A lone tyrosine is the only aromatic residue in this site on a GntR family transcriptional regulator from Sphingobacteriaceae. The site is mostly helical and mixes acidic, basic and small nonpolar side chains. The binder is a 117-residue nanobody, numbered sequentially along its chain. Every structure and binding outcome here is computed, and none is measured.

Target: MFPYKNVINIDKDSKMAVYIQIANAIVNGIRNGTLKAGTHLPGSRELARILSVHRKTVIAAYDELDAQGWINIFPRRYVAVSERIPSLNPRKWNPQTA

Starting binder: QVQLQESGGGLVQPGGSLRLSCAASGFTSDITRMRWYRQAPGEEREFVAFITRFSGYTNYADSVKGRFTISRDNGKNTLYLQMNSLKPEDTAVYFCVARDFDGDLSWGQGTQVTVSS

Computed backbone of the complex, before any changes:
């Protein structure tokens, strides 16, 4: 099982929004193979408890990951790593500059 | 319990432009992603574009890339679709769709766009 609490180190003092930090850590886990295609991720409430963040922060991370093809959100069922991982040269995150 | 109201549809000539709007009300704080779909007579609904709430990441159907631009106003809970270089094949009812945190979809009633010479 992917060690979410140990791998995702939230820095609330960072200029990077927390949801981006969560999304980046999940992308890194996918890219390095520790999160395999089809692996179920925790639901948004469960991950929020694990990481001690607001549920809306996890939902933001999951929606961005799903929109860009890293994971699939199956409503009221589960969330899983996409079976078609973005290219061997993964897309860079394109977070909005404030 | 999100309510969506589209506007801005109408009749335009080929090559013309329209700007569609979709006002969201109700539990709008629970909206994650907003989308435009369209349905031509006798056809199934077709994805047009989406925009994510937080980063503003966008995606478009191949048939509209470079001609349509989706955007949203964070303060007004309003979704827009700027449609340029309109073609007869863009004729359809255009629907605004919102996805909430539970993944449930809310649909507007649609606005008619007709592109005809």
């Amino acid at each position: 099982m992917f060690p979410y609490k140990n791998v995702i180190n939230i820095d609330k003092d960072s200029k990077m929004a927390v949801y981006i930090q969560i999304a980046n850590a999940i992308v890194n886990g996918i890219r390095n193979g520790t999160l395999k295609a089809g692996t179920h991720l925790p639901g948004s409430r469960e991950l929020a408890r694990i990481l001690s963040v607001h549920r809306k922060t996890v939902i933001a991370a999951y929606d961005e990951l799903d929109a860009q093809g890293w994971i699939n959100i199956f409503p009221r069922r589960y969330v899983a790593v996409s079976e078609r991982i973005p290219s061997l040269n993964p897309r860079k995150w394109n977070p909005q500059t404030a | 319990q999100v309510q969506l109201q589209e506007s801005g549809g109408g009749l335009v000539q080929p090559g013309g432009s329209l700007r569609l709007s979709c006002a969201a009300s109700g539990f709008t704080s629970d909206i994650t992603r907003m989308r435009w779909y369209r349905q031509a007579p006798g056809e199934e609904r077709e994805f047009v574009a989406f925009i994510t709430r937080f980063s503003g990441y966008t995606n478009y159907a191949d048939s509209v890339k470079g001609r349509f631009t989706i955007s949203r106003d964070n303060g007004k809970n309003t979704l827009y679709l700027q449609m340029n270089s309109l073609k007869p094949e863009d004729t359809a009812v255009y629907f605004c769709v919102a996805r909430d945190f539970d993944g449930d979809l809310s649909w507007g009633q649609g606005t008619q766009v007709t592109v005809s010479s």

In the starting model, binder CDR1 meets target Asp63 and Asp66, CDR2 lies against Tyr19 and the helix around Glu64, and CDR3 reaches from Arg55 to Arg76. Each design is made from and compared with the incumbent, the best binder so far.

## Design 1: positions 32 and 103

For the binder carrying Thr32→Ile/Gly103→Leu, predicted association is strongly favored over the starting binder. In CDR1, Ile32 rests against target Asp63, as threonine did. In CDR3, Leu103 packs against target Pro75, which glycine only grazed. Binder Arg33 adds packing against Asp63 and binder Asp102 gains a backbone hydrogen bond to Arg76, while binder Arg99 loses its salt bridge to Asp66. Greater nonpolar burial plausibly helps, although neither replacement is isolated. Both carry forward.

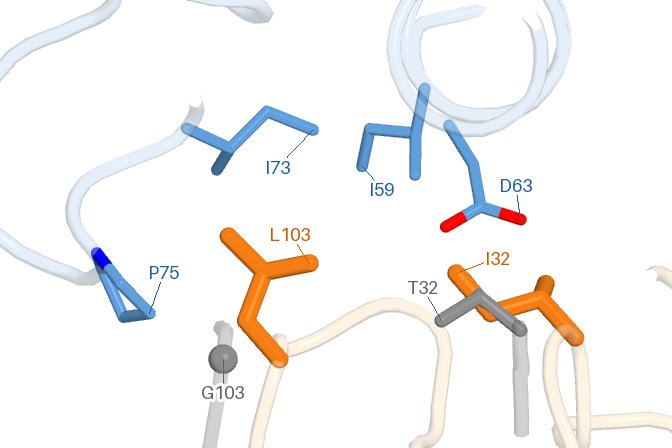
Thr32→Ile/Gly103→Leu near target Asp63 and Pro75, with old side chains gray, new ones orange and target residues blue. Throughout, dashed lines are the polar contacts of just the one model drawn; the text goes by what most predictions agree on, which may be fewer bonds.

## Design 2: position 57

Relative to the incumbent, Tyr57→Arg weakens the predicted association. This CDR2 residue still lies against target Ala67 and Gln68 and adds a salt bridge to Glu64. However, the Arg33 packing and Asp102 hydrogen bond that the binder gained in design 1 disappear, which may outweigh the new charge pair here. Tyr57 stays.

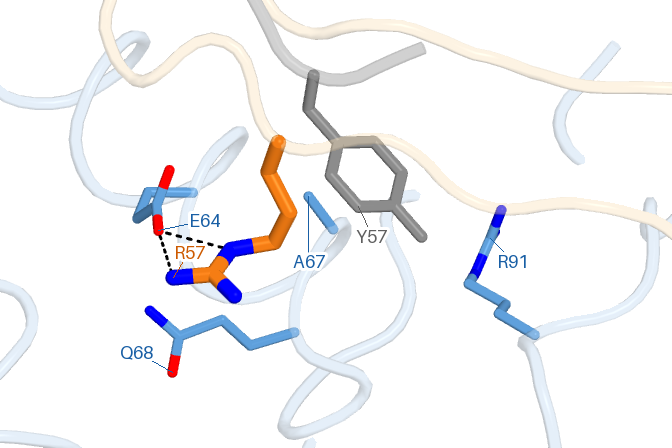
Tyr57→Arg with target Glu64, Ala67, Gln68 and Arg91.

## Design 3: position 104

With Asp104→Arg included, the binder is expected to underperform the incumbent by a wide margin. The CDR3 aspartate forms a salt bridge with target Arg76, whereas arginine finds no stable partner, and binder Asp102 also loses its backbone hydrogen bond to Arg76. Losing both links probably explains the cost in this background. Asp104 stays.

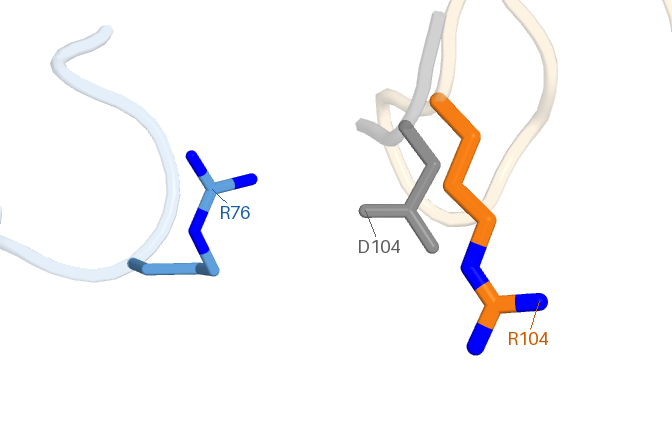
Asp104→Arg beside target Arg76.

## Design 4: position 57

The modelled complex bearing Tyr57→Phe is likely about as tight as the incumbent's. Phenylalanine covers target Ala67 and Gln68 just as tyrosine does, suggesting that the hydroxyl contributes little. The backbone hydrogen bond from binder Asp102 to target Arg76 is lost again, so its loss alone need not be costly. The incumbent stands.

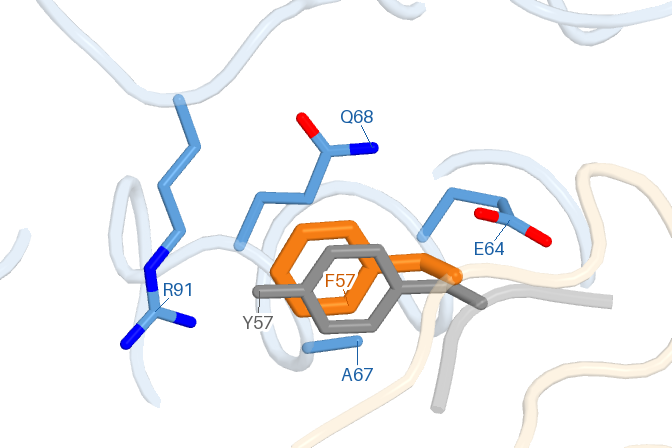
Tyr57→Phe with target Glu64, Ala67, Gln68 and Arg91.

## Design 5: positions 32, 54 and 104

For the binder carrying Ile32→Ser/Phe54→Ile/Asp104→Asn, predicted association is strongly disfavored. No reliable pose emerges, so only the old contacts inform the result. Ile32 meets target Asp63, Phe54 in CDR2 covers Tyr19 and Ala60 and makes a backbone hydrogen bond with Glu64, and Asp104 pairs with Arg76. Less nonpolar bulk and a lost charge could each matter. None carries forward.

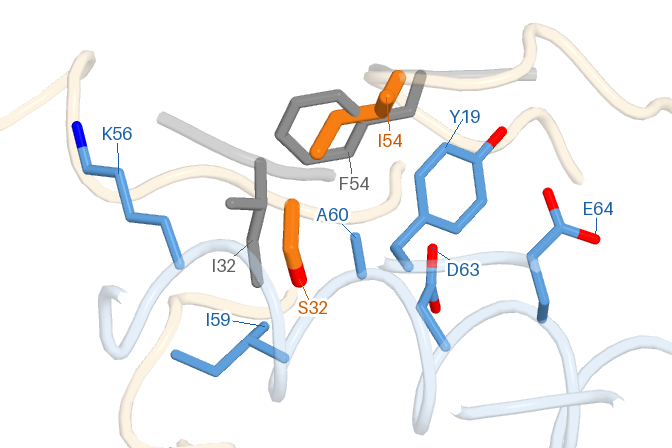
Phe54→Ile and Ile32→Ser near target Tyr19, Ala60, Asp63 and Glu64.

## Design 6: position 105

Relative to the incumbent, Leu105→Asp strengthens the predicted association. Neither side chain at this CDR3 position touches the target consistently, so contacts do not explain the gain. An effect on loop conformation or overall charge is possible. Asp105 joins the incumbent.

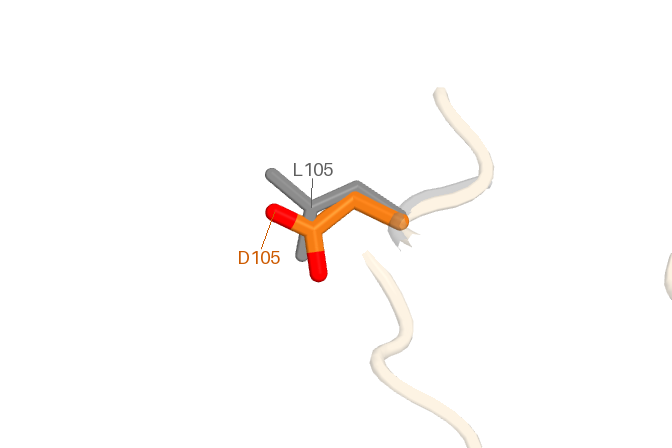
Leu105→Asp, with no target residue close enough to be drawn.

## Design 7: positions 52 and 103

With Thr52→Pro/Leu103→Glu included, the binder is expected to fall far short of the incumbent. Its placement on the target is uncertain. Proline lacks the hydroxyl with which Thr52 can hydrogen-bond to target Glu64 and may distort CDR2, while glutamate puts a charge where Leu103 covers Pro75. Both are dropped.

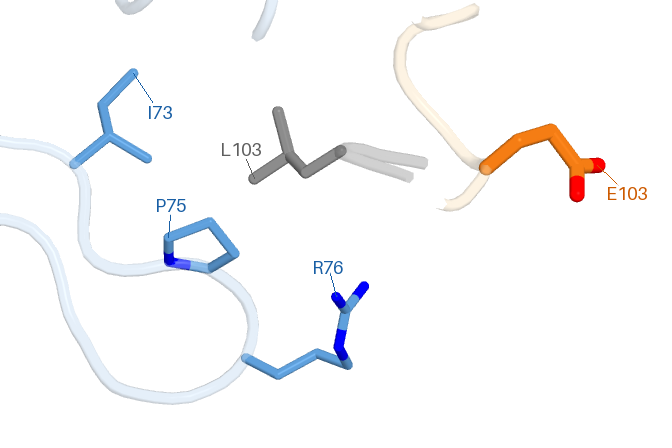
Leu103→Glu laid onto the earlier pose, near target Ile73, Pro75 and Arg76.

## Design 8: positions 57, 101 and 103

The modelled complex bearing Tyr57→Arg/Phe101→His/Leu103→Met is likely much looser than the incumbent's, and its geometry is unresolved. In the incumbent, Tyr57 meets target Ala67 and Gln68, Phe101 in CDR3 rests on Lys56 and Ile59, and Leu103 covers Pro75. Polar histidine and flexible methionine may fit those surfaces less well, but their effects cannot be separated from that of Arg57. The incumbent is unchanged.

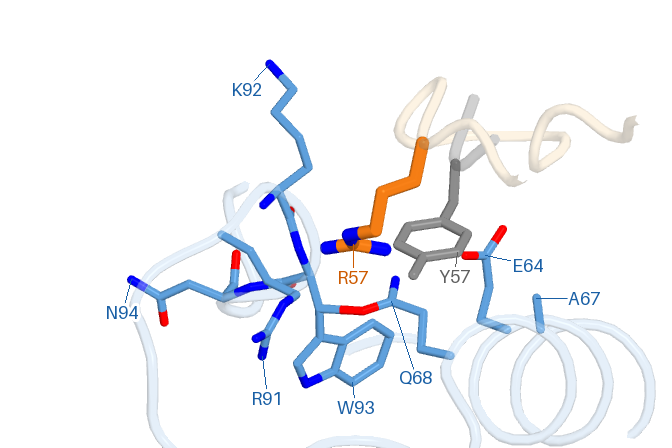
Tyr57→Arg laid onto the earlier pose, near target Glu64, Ala67 and Gln68.

## Design 9: positions 29, 57 and 104

For the binder carrying Ser29→Asp/Tyr57→Arg/Asp104→Arg, predicted association is favored over the incumbent. Position 29 in CDR1 makes no lasting contact before or after. Arg57 keeps the packing against target Ala67 and Gln68 and adds a salt bridge to Glu64. Arg104 gives up the salt bridge to target Arg76 and sits near that like charge.

Each arginine is unfavorable alone in an earlier background, and these contacts do not explain the reversal. Binder Asp29 and Asp105 may offset the added positive charge, but no variant tests this directly. All three replacements carry forward.

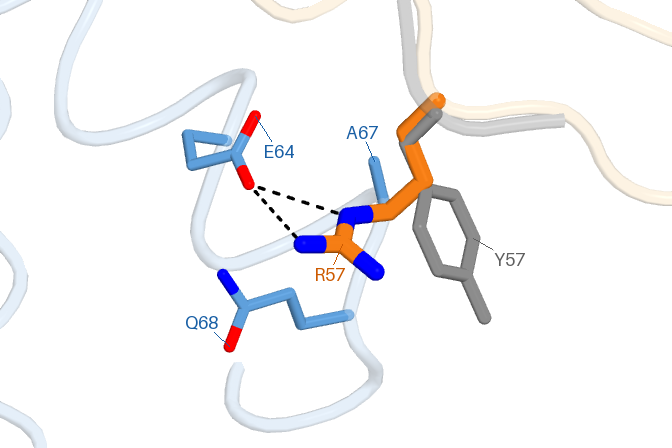
Tyr57→Arg with target Glu64, Ala67 and Gln68.

## Design 10: positions 57 and 103

Relative to the new incumbent, Arg57→Met/Leu103→Asp greatly weakens the predicted association. Methionine still meets target Ala67 and Gln68 but cannot form the salt bridge to Glu64. Asp103 remains against Pro75 yet loses leucine's backbone hydrogen bond to Arg76. Backbone hydrogen bonds from binder Phe101 to target Arg55 and from binder Asp102 to Arg76 also vanish, suggesting that CDR3 seats less well. Neither replacement is kept.

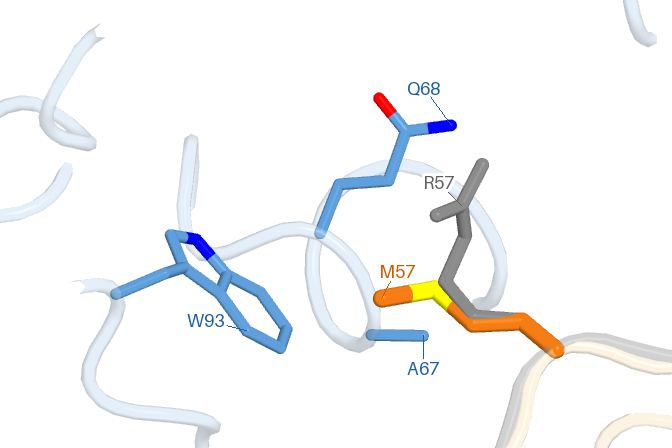
Arg57→Met near target Ala67, Gln68 and Trp93, with the old binder laid onto the new pose.

## Design 11: positions 29 and 33

With Asp29→Ser/Arg33→Gly included, the binder is expected to underperform the incumbent severely, and no dependable pose is found. Asp29 has no regular target partner. Arg33, in CDR1, forms salt bridges with target Asp63 and Asp66, hydrogen-bonds to the Asp63 backbone and touches Ala67. Removing that side chain is the likelier cause, although the reversion at 29 may contribute. Both are discarded.

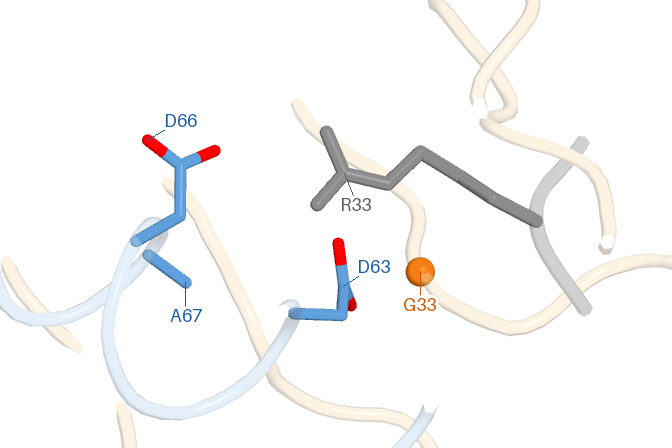
Arg33→Gly with target Asp63, Asp66 and Ala67.

## Design 12: positions 50 and 54

The modelled complex bearing Phe50→Tyr/Phe54→Ser is likely far looser than the incumbent's, with no trustworthy arrangement of the chains. In CDR2, tyrosine adds a hydroxyl where Phe50 meets the methyl group of target Ala67, and serine removes the ring that covers Tyr19 and Ala60. Either could spoil nonpolar packing. Both phenylalanines stay.

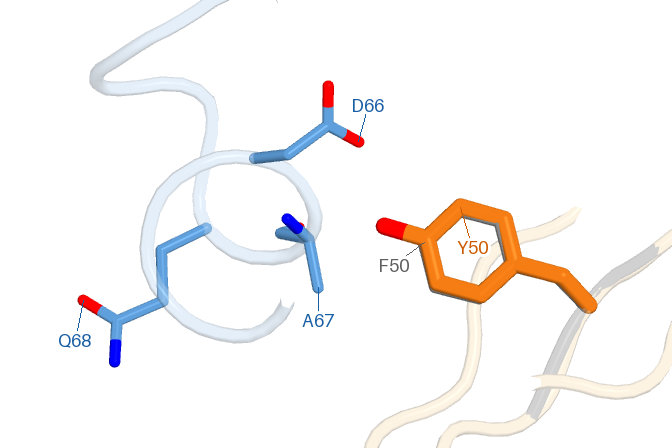
Phe50→Tyr laid onto the earlier pose, near target Asp66, Ala67 and Gln68.

## Design 13: positions 50, 54 and 57

For the binder carrying Phe50→Leu/Phe54→Tyr/Arg57→Val, predicted association is strongly disfavored, and the pose shifts. Leu50 only skims target Ala67, while Tyr54 preserves contact with Tyr19 and Ala60. Val57 still meets Ala67 and Gln68 but forfeits the salt bridge to Glu64. Binder Arg33 gains packing against target Asp63, and binder Phe101 loses its backbone hydrogen bond to Arg55. Thinner CDR2 packing and the lost charge pair may share responsibility. The incumbent stands.

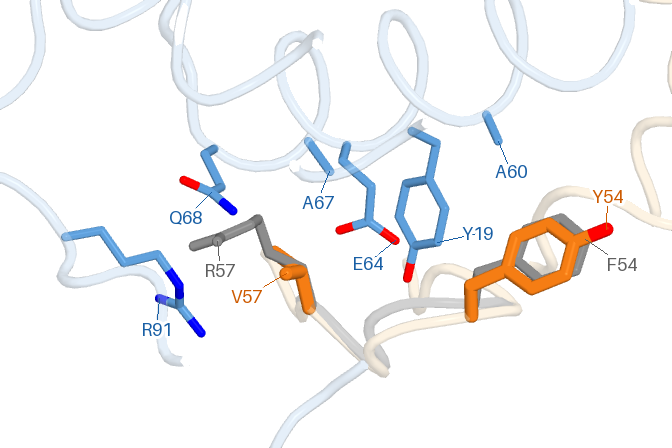
Arg57→Val and Phe54→Tyr near target Tyr19, Ala60, Glu64 and Ala67, with the old binder laid onto the new pose.

## Design 14: positions 57, 101 and 103

Relative to the incumbent, Arg57→Tyr/Phe101→Asp/Leu103→Asp sharply weakens the predicted association and leaves the pose undetermined. Tyrosine cannot form a salt bridge with target Glu64, although earlier incumbents tolerate it. The aspartates replace the side chains covering target Lys56, Ile59 and Pro75, so nearby positive charges apparently do not compensate for lost nonpolar surface. None is retained.

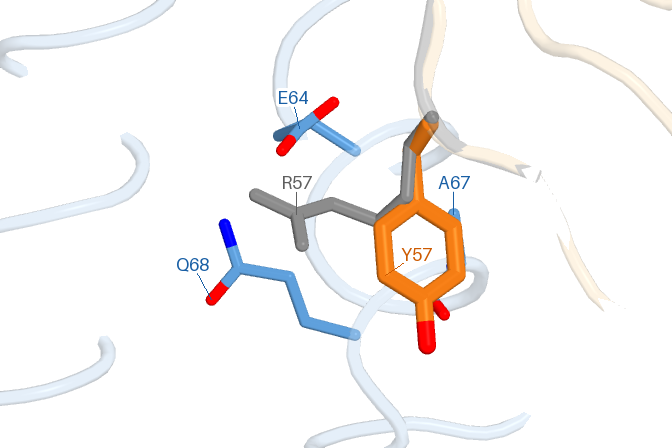
Arg57→Tyr laid onto the earlier pose, near target Glu64, Ala67 and Gln68.

## Design 15: positions 50, 54 and 57

With Phe50→Ile/Phe54→Met/Arg57→Ile included, the binder is expected to trail the incumbent by far, and it cannot be placed reliably. The replacements remove the rings against target Ala67, Tyr19 and Ala60, together with the salt bridge to Glu64. All three new residues are nonpolar, which suggests that hydrophobicity alone is insufficient in CDR2. All are dropped.

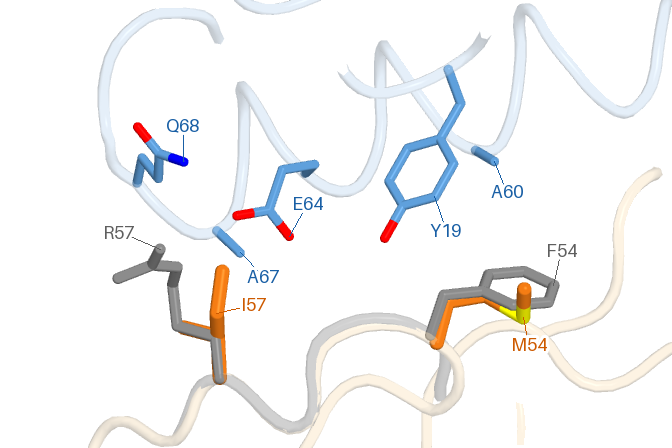
Arg57→Ile and Phe54→Met laid onto the earlier pose, near target Tyr19, Ala60, Glu64 and Ala67.

## Design 16: positions 101 and 103

The modelled complex bearing Phe101→Leu/Leu103→Glu is likely much looser than the incumbent's, and its pose is doubtful. Leucine offers target Lys56 and Ile59 a smaller surface than the ring, and glutamate again brings charge to Pro75. Both original residues also make backbone hydrogen bonds, to target Arg55 and Arg76 respectively, which may depend on side-chain fit. The incumbent is retained.

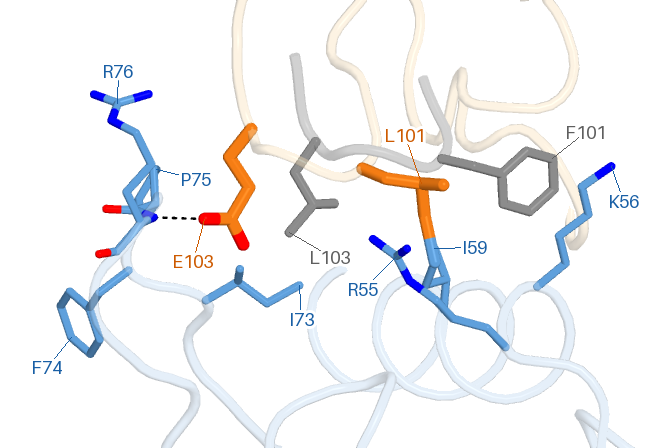
Leu103→Glu and Phe101→Leu near target Arg55, Lys56, Ile59, Pro75 and Arg76.

## Design 17: positions 50 and 57

For the binder carrying Phe50→Trp/Arg57→Trp, predicted association is disfavored relative to the incumbent. Trp50 maintains contact with target Ala67, and Trp57 with Ala67 and Gln68, but the salt bridge to Glu64 is gone. The larger rings seem to be accommodated without making up for that loss. Neither carries forward.

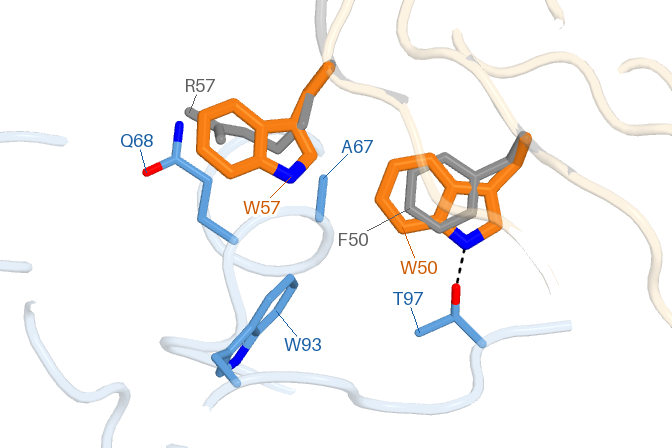
Arg57→Trp and Phe50→Trp near target Ala67, Gln68 and Trp93, with the old binder laid onto the new pose.

## Design 18: positions 32 and 104

Relative to the incumbent, Ile32→Ser/Arg104→Asp greatly weakens the predicted association, and no convincing pose results. Serine shrinks the side chain against target Asp63. Aspartate should relieve the like-charge contact with target Arg76, yet any such benefit fails to rescue the pair. Ser32 is shared with design 5 and is a plausible cause, though never isolated. Both are discarded.

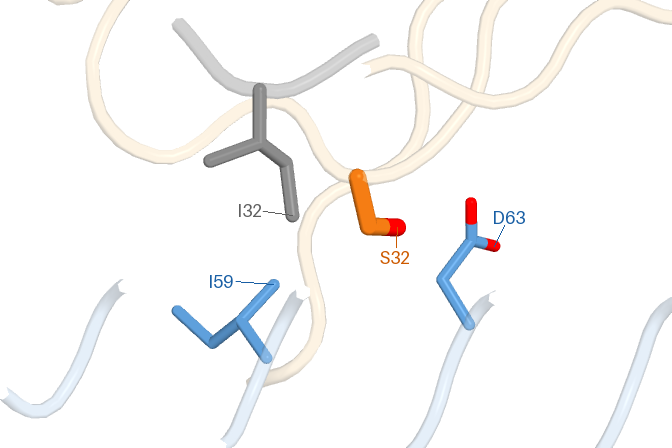
Ile32→Ser with target Ile59 and Asp63.

## Design 19: positions 33, 50 and 101

With Arg33→Val/Phe50→Tyr/Phe101→Val included, the binder is expected to fall well below the incumbent, and its docking is uncertain. Val33 cannot pair with target Asp63 and Asp66, Tyr50 adds polarity beside Ala67, and Val101 offers less surface to Lys56 and Ile59. Any of these could account for the decline, and none is kept.

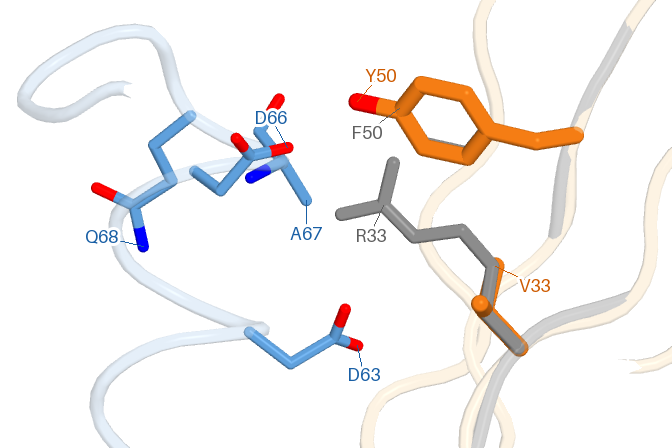
Phe50→Tyr and Arg33→Val laid onto the earlier pose, near target Asp63, Asp66, Ala67 and Gln68.

## The resulting binder

Design 9 is the best overall, carrying Ser29→Asp/Thr32→Ile/Tyr57→Arg/Gly103→Leu/Asp104→Arg/Leu105→Asp. It is predicted to bind far better than the starting binder, and its interface is modelled with confidence.

Final binder: QVQLQESGGGLVQPGGSLRLSCAASGFTDDIIRMRWYRQAPGEEREFVAFITRFSGRTNYADSVKGRFTISRDNGKNTLYLQMNSLKPEDTAVYFCVARDFDLRDSWGQGTQVTVSS

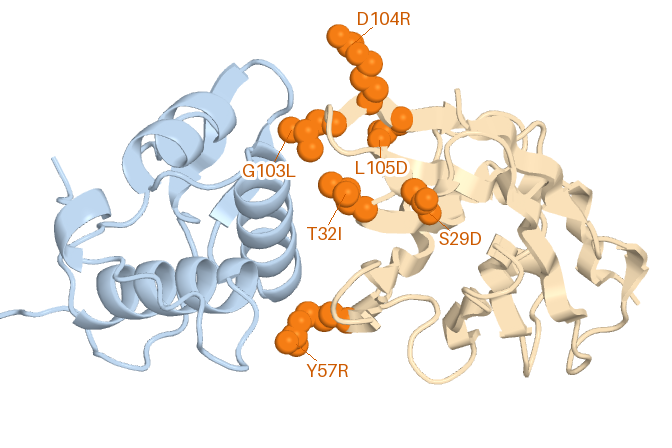
The final complex, with the target pale blue, the binder pale orange and side chains that differ from the start as orange spheres.

## What the predictions favor

Along the target's acidic helix, the predictions favor binder Arg33 against Asp63 and Asp66, with Ser55 hydrogen-bonding to Glu64. At the basic end of the site, binder Asp30 pairs with Lys56 and Asp102 with Arg55. Ser55, Asp30 and Asp102 are never replaced, so their support is structural only.

Around these polar contacts, the favored binder side chains are large and nonpolar: Ile32 against target Asp63, Phe50 against Ala67, Phe54 against Tyr19 and Ala60, Phe101 against Lys56 and Ile59, and Leu103 against Pro75. This evidence comes from combined replacements, so individual contributions remain uncertain.

Charge at binder positions 57 and 104 depends on context. Each arginine is disfavored alone, yet the pair appears in the best design alongside Asp29 and Asp105, which make no steady target contact. The predictions argue against transferring either arginine by itself, removing Arg33, placing serine at 32, shrinking the phenylalanines, or putting an acid at 101 or 103.